The target is a four-helix bundle protein from Acidobacteriota. Its site spans neighbouring helices and a connecting loop, with a hydrophobic patch bordered by polar and charged side chains.

Target sequence: MASSYDDLRAWKQAMDLALAIYRNTRGFPKEELYGLTAQLRRAAVSVPSNIAEGKGRSSDKDFVLFLHHARGSLLELQTQLAIPTDLHYLTMPQAAQLLEQAEILAKTLNALINALKNPMAA

The starting binder, an antibody Fv: VH: EVQLVQSGAEVKKPGASVKVSCKASGYTFTTYYIHWVRQAPGQGLEWIGGILPLLGKTFYRRKFQGRVTMTADTSTSTVYMELSSLRSEDTAVYYCARFYYVNGETQYWGQGTLVTVSS VL: DVQVTQSPSSLSASVGDRVTITCRSSESLLYFDGINKLSWYLHKPGKAPQLLIYEASNRLSGVPDRFSGSGSGTDFTLTISSLQPEDFATYYCQQLLYDPLTFGQGTKVEIK

Predicted structure:
């Protein structure tokens, strides 16, 4: 019952967000390479990693567990983005773009979780 | 579907304040910036500022700093813009908007609120 | 503040004409992600602005093919290949890289 396009969409959106984080952190100060830069990049990569891990499991119940982990990592990333904005490493428009991209993925993850829990969606 | 619905037209005297509301629905209210843009008669579009409801973080154009206050009420998914010490040149249509910043999502604009400042 | 300046301020044209509007920014709008942070809008009296072009050259879904955007850095162009009756409006560019966000002064496209 769960759509294979929803699985693919979530994973592609998560990969795109991770790449966006890498690109938008290129301009961060060098002293942040092992600090804030590394932390943001690690959180961003965790999202598609959890989606992929869950998809490889044998049951929809296990898949949903990993999708919750992916959603948790995504929310953490959204919160963490306030720090580089306040430090002026990101401008307000660029932070907005990343937050909007994260919200699109959050909607996709929620839809996928709901579809897996309620296959007939009645 | 995403909707931004603004409060109705206002007529004010110089020196008064106006508070325009913008009720959001159809999306996660807290994680998108809401911007305010106005257009005075015969003038172009002018960005006033914006707010990120999640943190209450605001950005105001310098011209409006000290006269504008933006707040968000997450319980009603509503943003407010209050403009004080009104002048005749503040007569304008005021829009709230969620600007496009990402990949295929369209922008959403409120219907506009006419604020008339007359002496 | 980063200024964006449009040219011309107004123009008269007939249905079917090719129309070109330019937008020049006082600072480069090419961000280090390789994307130009510039949008084009159509605005008619009594209506909210309509986004036409985002990221300098990407047409928003549902916007007719006759609209195209080009340029990079500081110089950008909106082109309407064959003007239609519904295209008589005021057009704005907007930069979305720097605080504060700024609009161009507008270009009014009028029927000749």
């Amino acid at each position: 019952m769960a759509s294979s396009y929803d699985d693919l969409r979530a994973w592609k959106q998560a990969m795109d967000l991770a790449l966006a984080i890498y690109r938008n952190t290129r301009g961060f100060p060098k002293e942040e390479l092992y600090g804030l830069t590394a932390q943001l990049r690690r959180a961003a990569v965790s999202v598609p990693s959890n989606i992929a891990e869950g998809k490889g499991r044998s049951s929809d119940k296990d898949f949903v567990l990993f999708l919750h982990h992916a959603r948790g990592s995504l929310l953490e990333l959204q919160t963490q983005l306030a720090i580089p904005t306040d430090l002026h490493y990101l401008t307000m428009p660029q932070a907005a773009q990343l937050l909007e991209q994260a919200e699109i993925l959050a909607k996709t993850l929620n839809a996928l979780i709901n579809a897996l829990k309620n296959p007939m969606a009645a | 579907e995403v909707q931004l619905v603004q409060s109705g037209a206002e007529v004010k005297k110089p020196g008064a304040s106006v508070k325009v509301s913008c009720k959001a629905s159809g999306y996660t209210f807290t994680t998108y910036y809401i911007h305010w843009v106005r257009q005075a008669p015969g003038q172009g579009l002018e960005w006033i500022g914006g707010i990120l409801p999640l943190l209450g973080k605001t950005f105001y154009r310098r011209k409006f700093q000290g006269r504008v206050t933006m707040t968000a009420d997450t319980s009603t998914s509503t943003v407010y813009m209050e403009l004080s010490s009104l002048r005749s040149e503040d007569t304008a249509v005021y829009y709230c908007a969620r600007f496009y910043y990402v990949n295929g999502e369209t922008q959403y604009w409120g219907q506009g609120t006419l604020v008339t400042v007359s002496s | 503040d980063v200024q964006v300046t449009q040219s011309p301020s107004s123009l008269s044209a007939s249905v079917g004409d090719r129309v070109t509007i330019t937008c020049r920014s006082s600072e480069s709008l090419l961000y280090f992600d390789g994307i130009n942070k510039l949008s084009w809008y159509l605005h008619k009296p009594g209506k909210a602005p309509q986004l036409l072009i985002y990221e300098a050259s990407n047409r928003l879904s549902g916007v007719p093919d006759r609209f195209s955007g080009s340029g990079s850095g500081t110089d950008f162009t909106l082109t309407i290949s064959s003007l239609q009756p519904e295209d008589f409006a005021t057009y704005y560019c907007q930069q979305l890289l720097y605080d504060p966000l700024t609009f161009g002064q507008g270009t009014k496209v009028e029927i000749k």

All structures and effects on binding described here came from computational prediction, not from laboratory measurement. Binder residues carry H: for the heavy chain or L: for the light chain and are numbered sequentially along each; target residues have no prefix. Each step mutated the baseline, meaning the best design so far.

Step 1 was L:Phe32Ser + L:Leu97Ile. The CDR-L1 phenylalanine had rested against Arg23, Asn24, Arg26 and Gly27, while the CDR-L3 leucine touched Gln94 and hydrogen-bonded through its backbone to Thr91. The prediction was essentially no change in affinity, and the baseline stayed. Both new residues only grazed the target, but contacts gained elsewhere, including a hydrogen bond from L:Asp33 to Gln97, may have compensated.

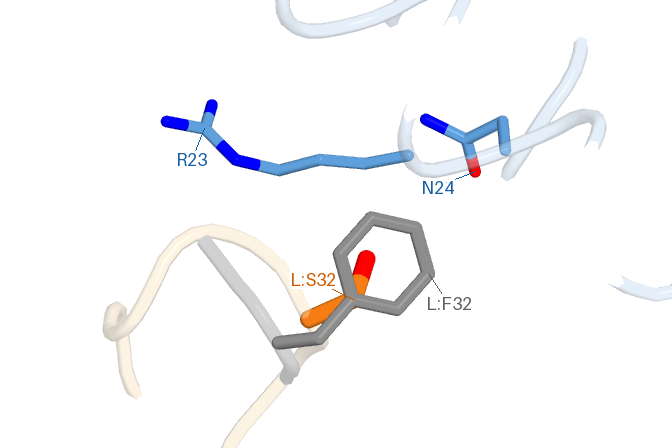
L:Phe32Ser near Arg23 and Asn24, with the old binder overlaid on the new pose, the old side chain gray, the new one orange and target residues blue. The close-ups each come from a single predicted structure, whose polar contacts are dashed; the discussion ignores those that don't recur across predictions.

Step 2 was H:Tyr33Arg + H:Leu55Val. The CDR-H1 tyrosine had covered Met92 and Ala96, and the CDR-H2 leucine just reached Ala82. The modelled complex was about as stable as before, and the baseline was kept. The binder adopted a different pose, however, with H:Arg33 hydrogen-bonding to the backbone of Pro119 and Met120 and H:Val55 making no lasting contact. The tie therefore said little about either residue at the original site.

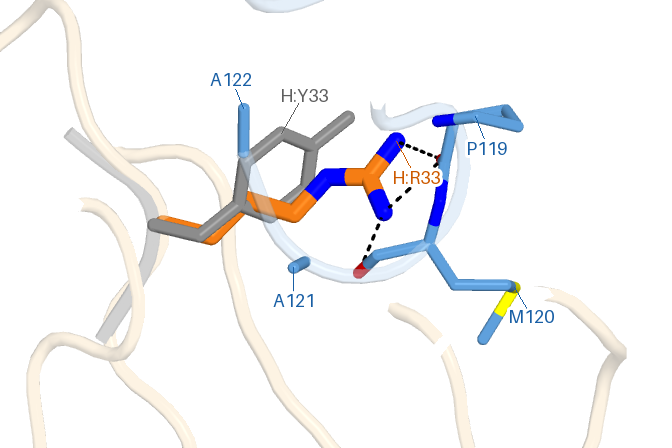
H:Tyr33Arg beside Pro119 to Ala122, with the old binder overlaid on the new pose.

Step 3 was H:Thr31Ser + H:Tyr100Ser. The CDR-H1 threonine had hydrogen-bonded to Glu103, and the CDR-H3 tyrosine had brushed Glu100. This binder was predicted to outbind the baseline by a wide margin and replaced it. H:Ser100 hydrogen-bonded to Glu100, while H:Ser31 only grazed Leu99. A small polar residue may fit beside Glu100 better than a bulky ring, although neither mutation was tested alone.

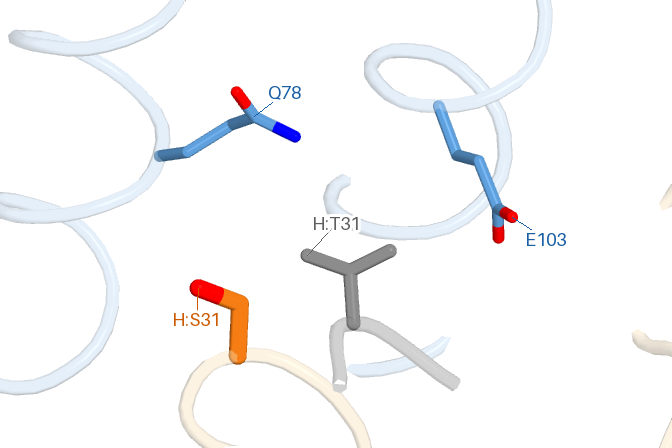
H:Thr31Ser with Gln78 and Glu103.

Step 4, H:Ser100Asp + H:Thr106Gln, changed CDR-H3 residues that had each hydrogen-bonded to Glu100. The variant was expected to bind about as well as the baseline and was set aside. H:Asp100 put a negative charge near Glu100, and H:Gln106 made no lasting contact. New contacts of H:Ser31 with Glu103 and H:Lys57 with Thr85 may have offset this, or the lost bonds may have mattered little.

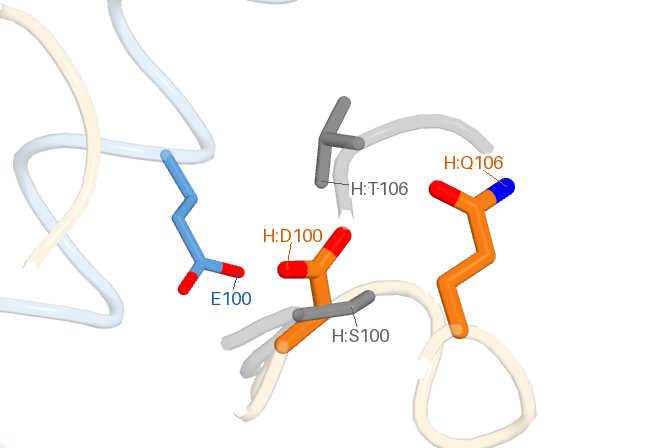
H:Ser100Asp + H:Thr106Gln around Glu100.

Step 5 was H:Leu55Ser + L:Asp99Trp. The leucine had lain against Ala82 and Asp86, and the CDR-L3 aspartate against Met92. Set against the baseline, the variant was a far weaker predicted binder and was dropped. It could not be placed reliably on the target, so there were no contacts to interpret. Lost hydrophobic cover and crowding by tryptophan were both possible causes.

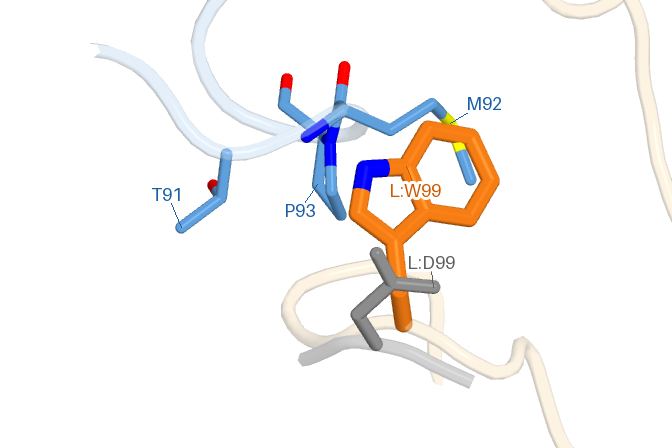
L:Asp99Trp near Thr91, Met92 and Pro93, with the variant overlaid on the earlier pose.

Step 6, H:Val102Ile, changed a CDR-H3 valine that had touched Gln97, Glu100, Gln101 and Ile104, with its backbone hydrogen-bonded to Glu100. Predicted affinity was essentially unchanged, and valine stayed. Isoleucine made the same contacts, suggesting that its extra carbon was tolerated but added little.

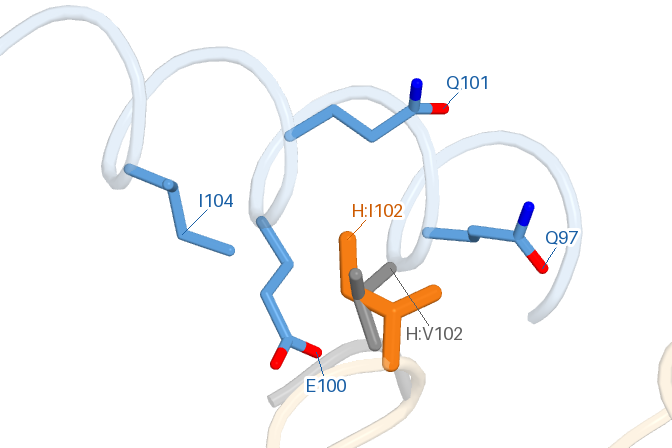
H:Val102Ile among Gln97, Glu100, Gln101 and Ile104.

Step 7 was L:Leu97Gln, at a residue that by then only skimmed Pro93. The mutation left the computed stability of the complex about the same and was not kept. Glutamine also skimmed Pro93, so this position was probably too peripheral for its polarity to matter.

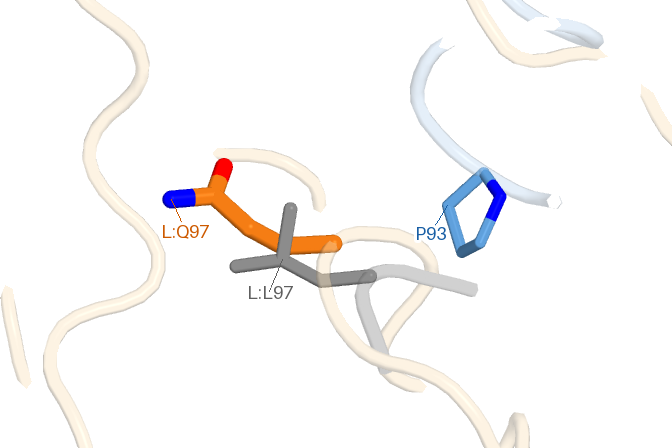
L:Leu97Gln beside Pro93.

Step 8 was H:Tyr33Gly + L:Phe32Asp. The tyrosine had rested on Met92 and Ala96, and the phenylalanine on Arg23. This binder was predicted to outbind the baseline, and both mutations were carried forward. H:Gly33 made no lasting contact, while L:Asp32 still lay against Arg23. Meanwhile H:Leu52 reached Met92, and H:Ser31 hydrogen-bonded to Glu103. Removing the tyrosine ring may have let its neighbours settle closer, and aspartate may suit the arginine-bearing edge of the site, but these contributions could not be separated.

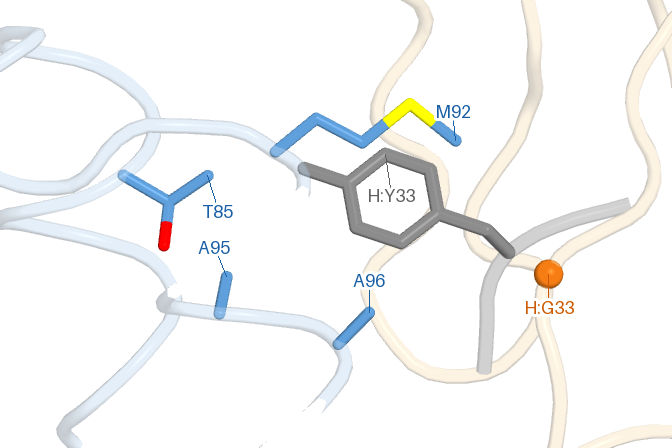
H:Tyr33Gly with Thr85, Met92, Ala95 and Ala96.

Step 9 was H:Val102Ile + L:Tyr31Asp. The valine had contacted Glu100, Gln101 and Ile104, and the CDR-L1 tyrosine had hydrogen-bonded to Asn24. The variant was expected to bind less tightly than the baseline and was dropped. Isoleucine kept the valine's contacts and added Gln97, and L:Asp33 gained a salt bridge to Arg23, but L:Asp31 had no steady partner. Since H:Val102Ile alone had been neutral on an earlier baseline, losing the tyrosine was the likelier cause.

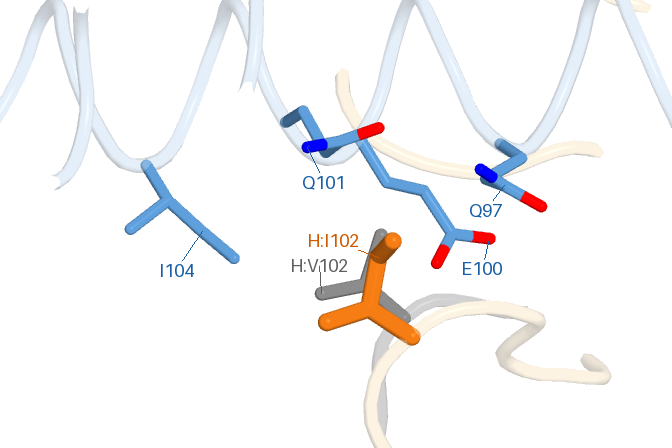
H:Val102Ile with Gln97, Glu100, Gln101 and Ile104.

Step 10, H:Leu55Tyr, changed a leucine that by then lay on Leu81, Ala82, Thr85 and Leu99. The variant was a stronger predicted binder and became the baseline. Tyrosine kept those contacts and added a hydrogen bond to the backbone of Gln78. Elsewhere, H:Lys57 bonded to His88 and L:Tyr31 to Gln94. The ring probably suited this patch because it covered nonpolar surface while carrying a hydroxyl to the polar rim.

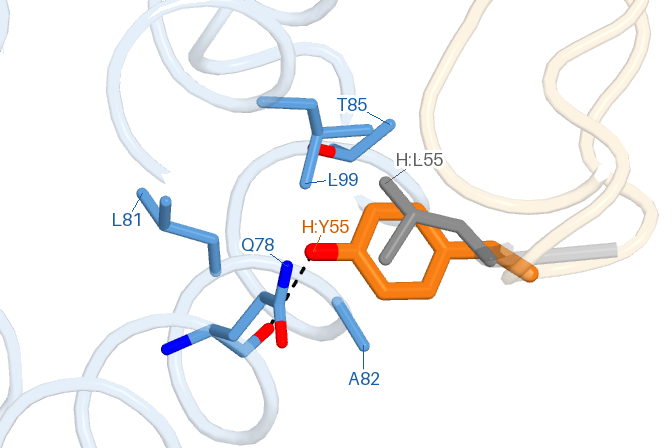
H:Leu55Tyr with Gln78, Leu81, Ala82, Thr85 and Leu99.

Step 11 was H:Tyr101Asn. This CDR-H3 tyrosine had stretched across Pro93, Ala96 and Gln97, with its backbone hydrogen-bonded to Glu100. The mutation destabilized the modelled complex, so tyrosine stayed. Asparagine preserved the backbone bond but lost the side-chain packing, and L:Lys37 let go of Gln97. A short amide apparently could not replace the ring's broad surface.

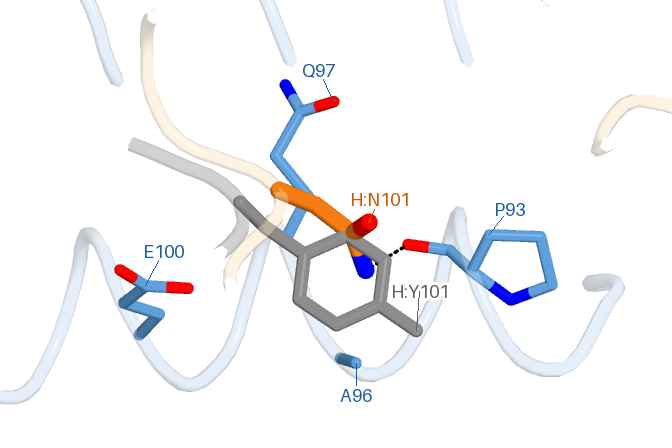
H:Tyr101Asn with Pro93, Ala96, Gln97 and Glu100.

Step 12 was H:Gly104Pro + L:Asp32Asn. The CDR-H3 glycine had made no lasting contact, and the aspartate had formed a salt bridge with Arg26. The prediction showed no clear change in affinity, and the baseline stood. Proline also stayed clear of the target, while asparagine lay against Arg23 and hydrogen-bonded to its backbone. That polar contact may have stood in for the salt bridge.

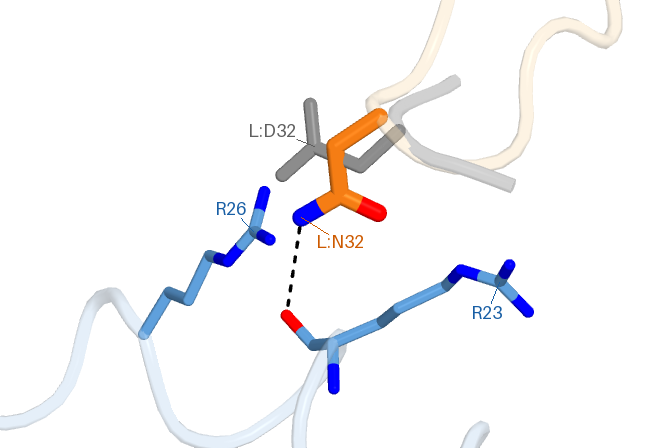
L:Asp32Asn beside Arg23 and Arg26.

Step 13 was H:Tyr55Ser + L:Asp99Asn. The tyrosine had covered the patch around Leu81 and bonded to the Gln78 backbone; the aspartate had touched Thr91 and hydrogen-bonded to the Met92 backbone. This binder was predicted to fall far short of the baseline and was discarded. No reliable pose emerged. As in step 5, serine at H:55 came with the loss of L:Asp99, so either change or both could have been responsible.

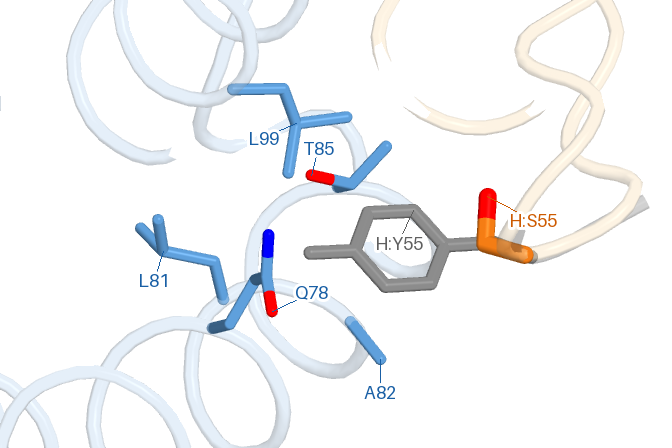
H:Tyr55Ser near Gln78, Leu81, Ala82, Thr85 and Leu99, with the variant overlaid on the earlier pose.

Step 14 was H:Leu52Phe + L:Asp99Glu. The CDR-H2 leucine had touched Met92, Ala96 and Leu99, and the aspartate had engaged Thr91 and the Met92 backbone. The variant was expected to bind less tightly than the baseline and was dropped. Phenylalanine reached Thr85 and Ala95 but left Leu99, while glutamate lost the backbone bond and only brushed Met92 and Pro93. Either larger side chain may have disturbed the fit around this loop.

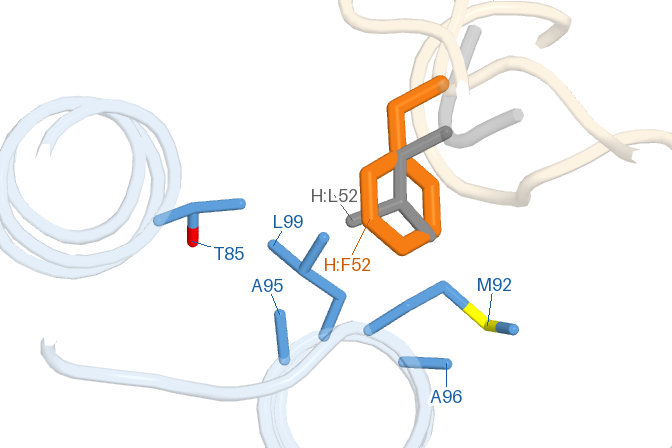
H:Leu52Phe with Thr85, Met92, Ala95, Ala96 and Leu99.

The best design overall came from step 10 and was predicted to bind far better than the start. It carried H:Thr31Ser + H:Tyr33Gly + H:Leu55Tyr + H:Tyr100Ser + L:Phe32Asp.

Its sequence: VH: EVQLVQSGAEVKKPGASVKVSCKASGYTFTSYGIHWVRQAPGQGLEWIGGILPLYGKTFYRRKFQGRVTMTADTSTSTVYMELSSLRSEDTAVYYCARFSYVNGETQYWGQGTLVTVSS VL: DVQVTQSPSSLSASVGDRVTITCRSSESLLYDDGINKLSWYLHKPGKAPQLLIYEASNRLSGVPDRFSGSGSGTDFTLTISSLQPEDFATYYCQQLLYDPLTFGQGTKVEIK

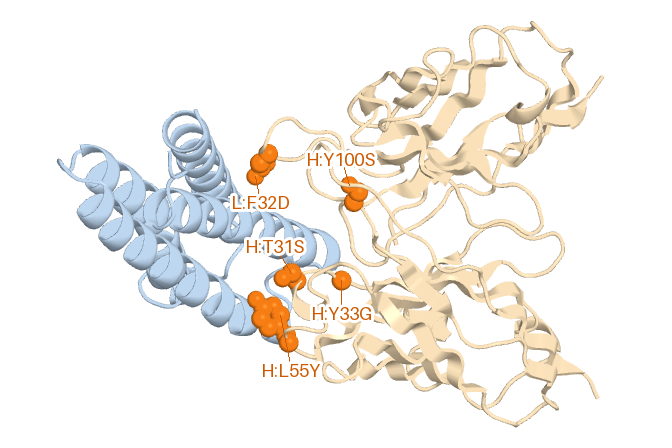
The final complex, with the target pale blue, the binder pale orange and side chains that differ from the start as orange spheres.

For this target, the predictions most directly favored tyrosine at H:55, over Leu81, Ala82, Thr85 and Leu99, and at H:101, over Pro93, Ala96 and Gln97. Paired mutations pointed less firmly to small residues at H:31, H:33 and H:100, leucine at H:52, tyrosine at L:31, and aspartate at L:99 against the Met92 backbone. H:102 accepted valine or isoleucine, and L:32 accepted aspartate or asparagine beside the arginines. H:Lys57, paired with Asp86, and H:Phe59, on Met92, also supported the modelled interface but were never varied. The changes to avoid, on these predictions, were trading the tyrosines at H:55, H:101 or L:31 for short polar residues and, more tentatively, enlarging H:Leu52 or replacing L:Asp99.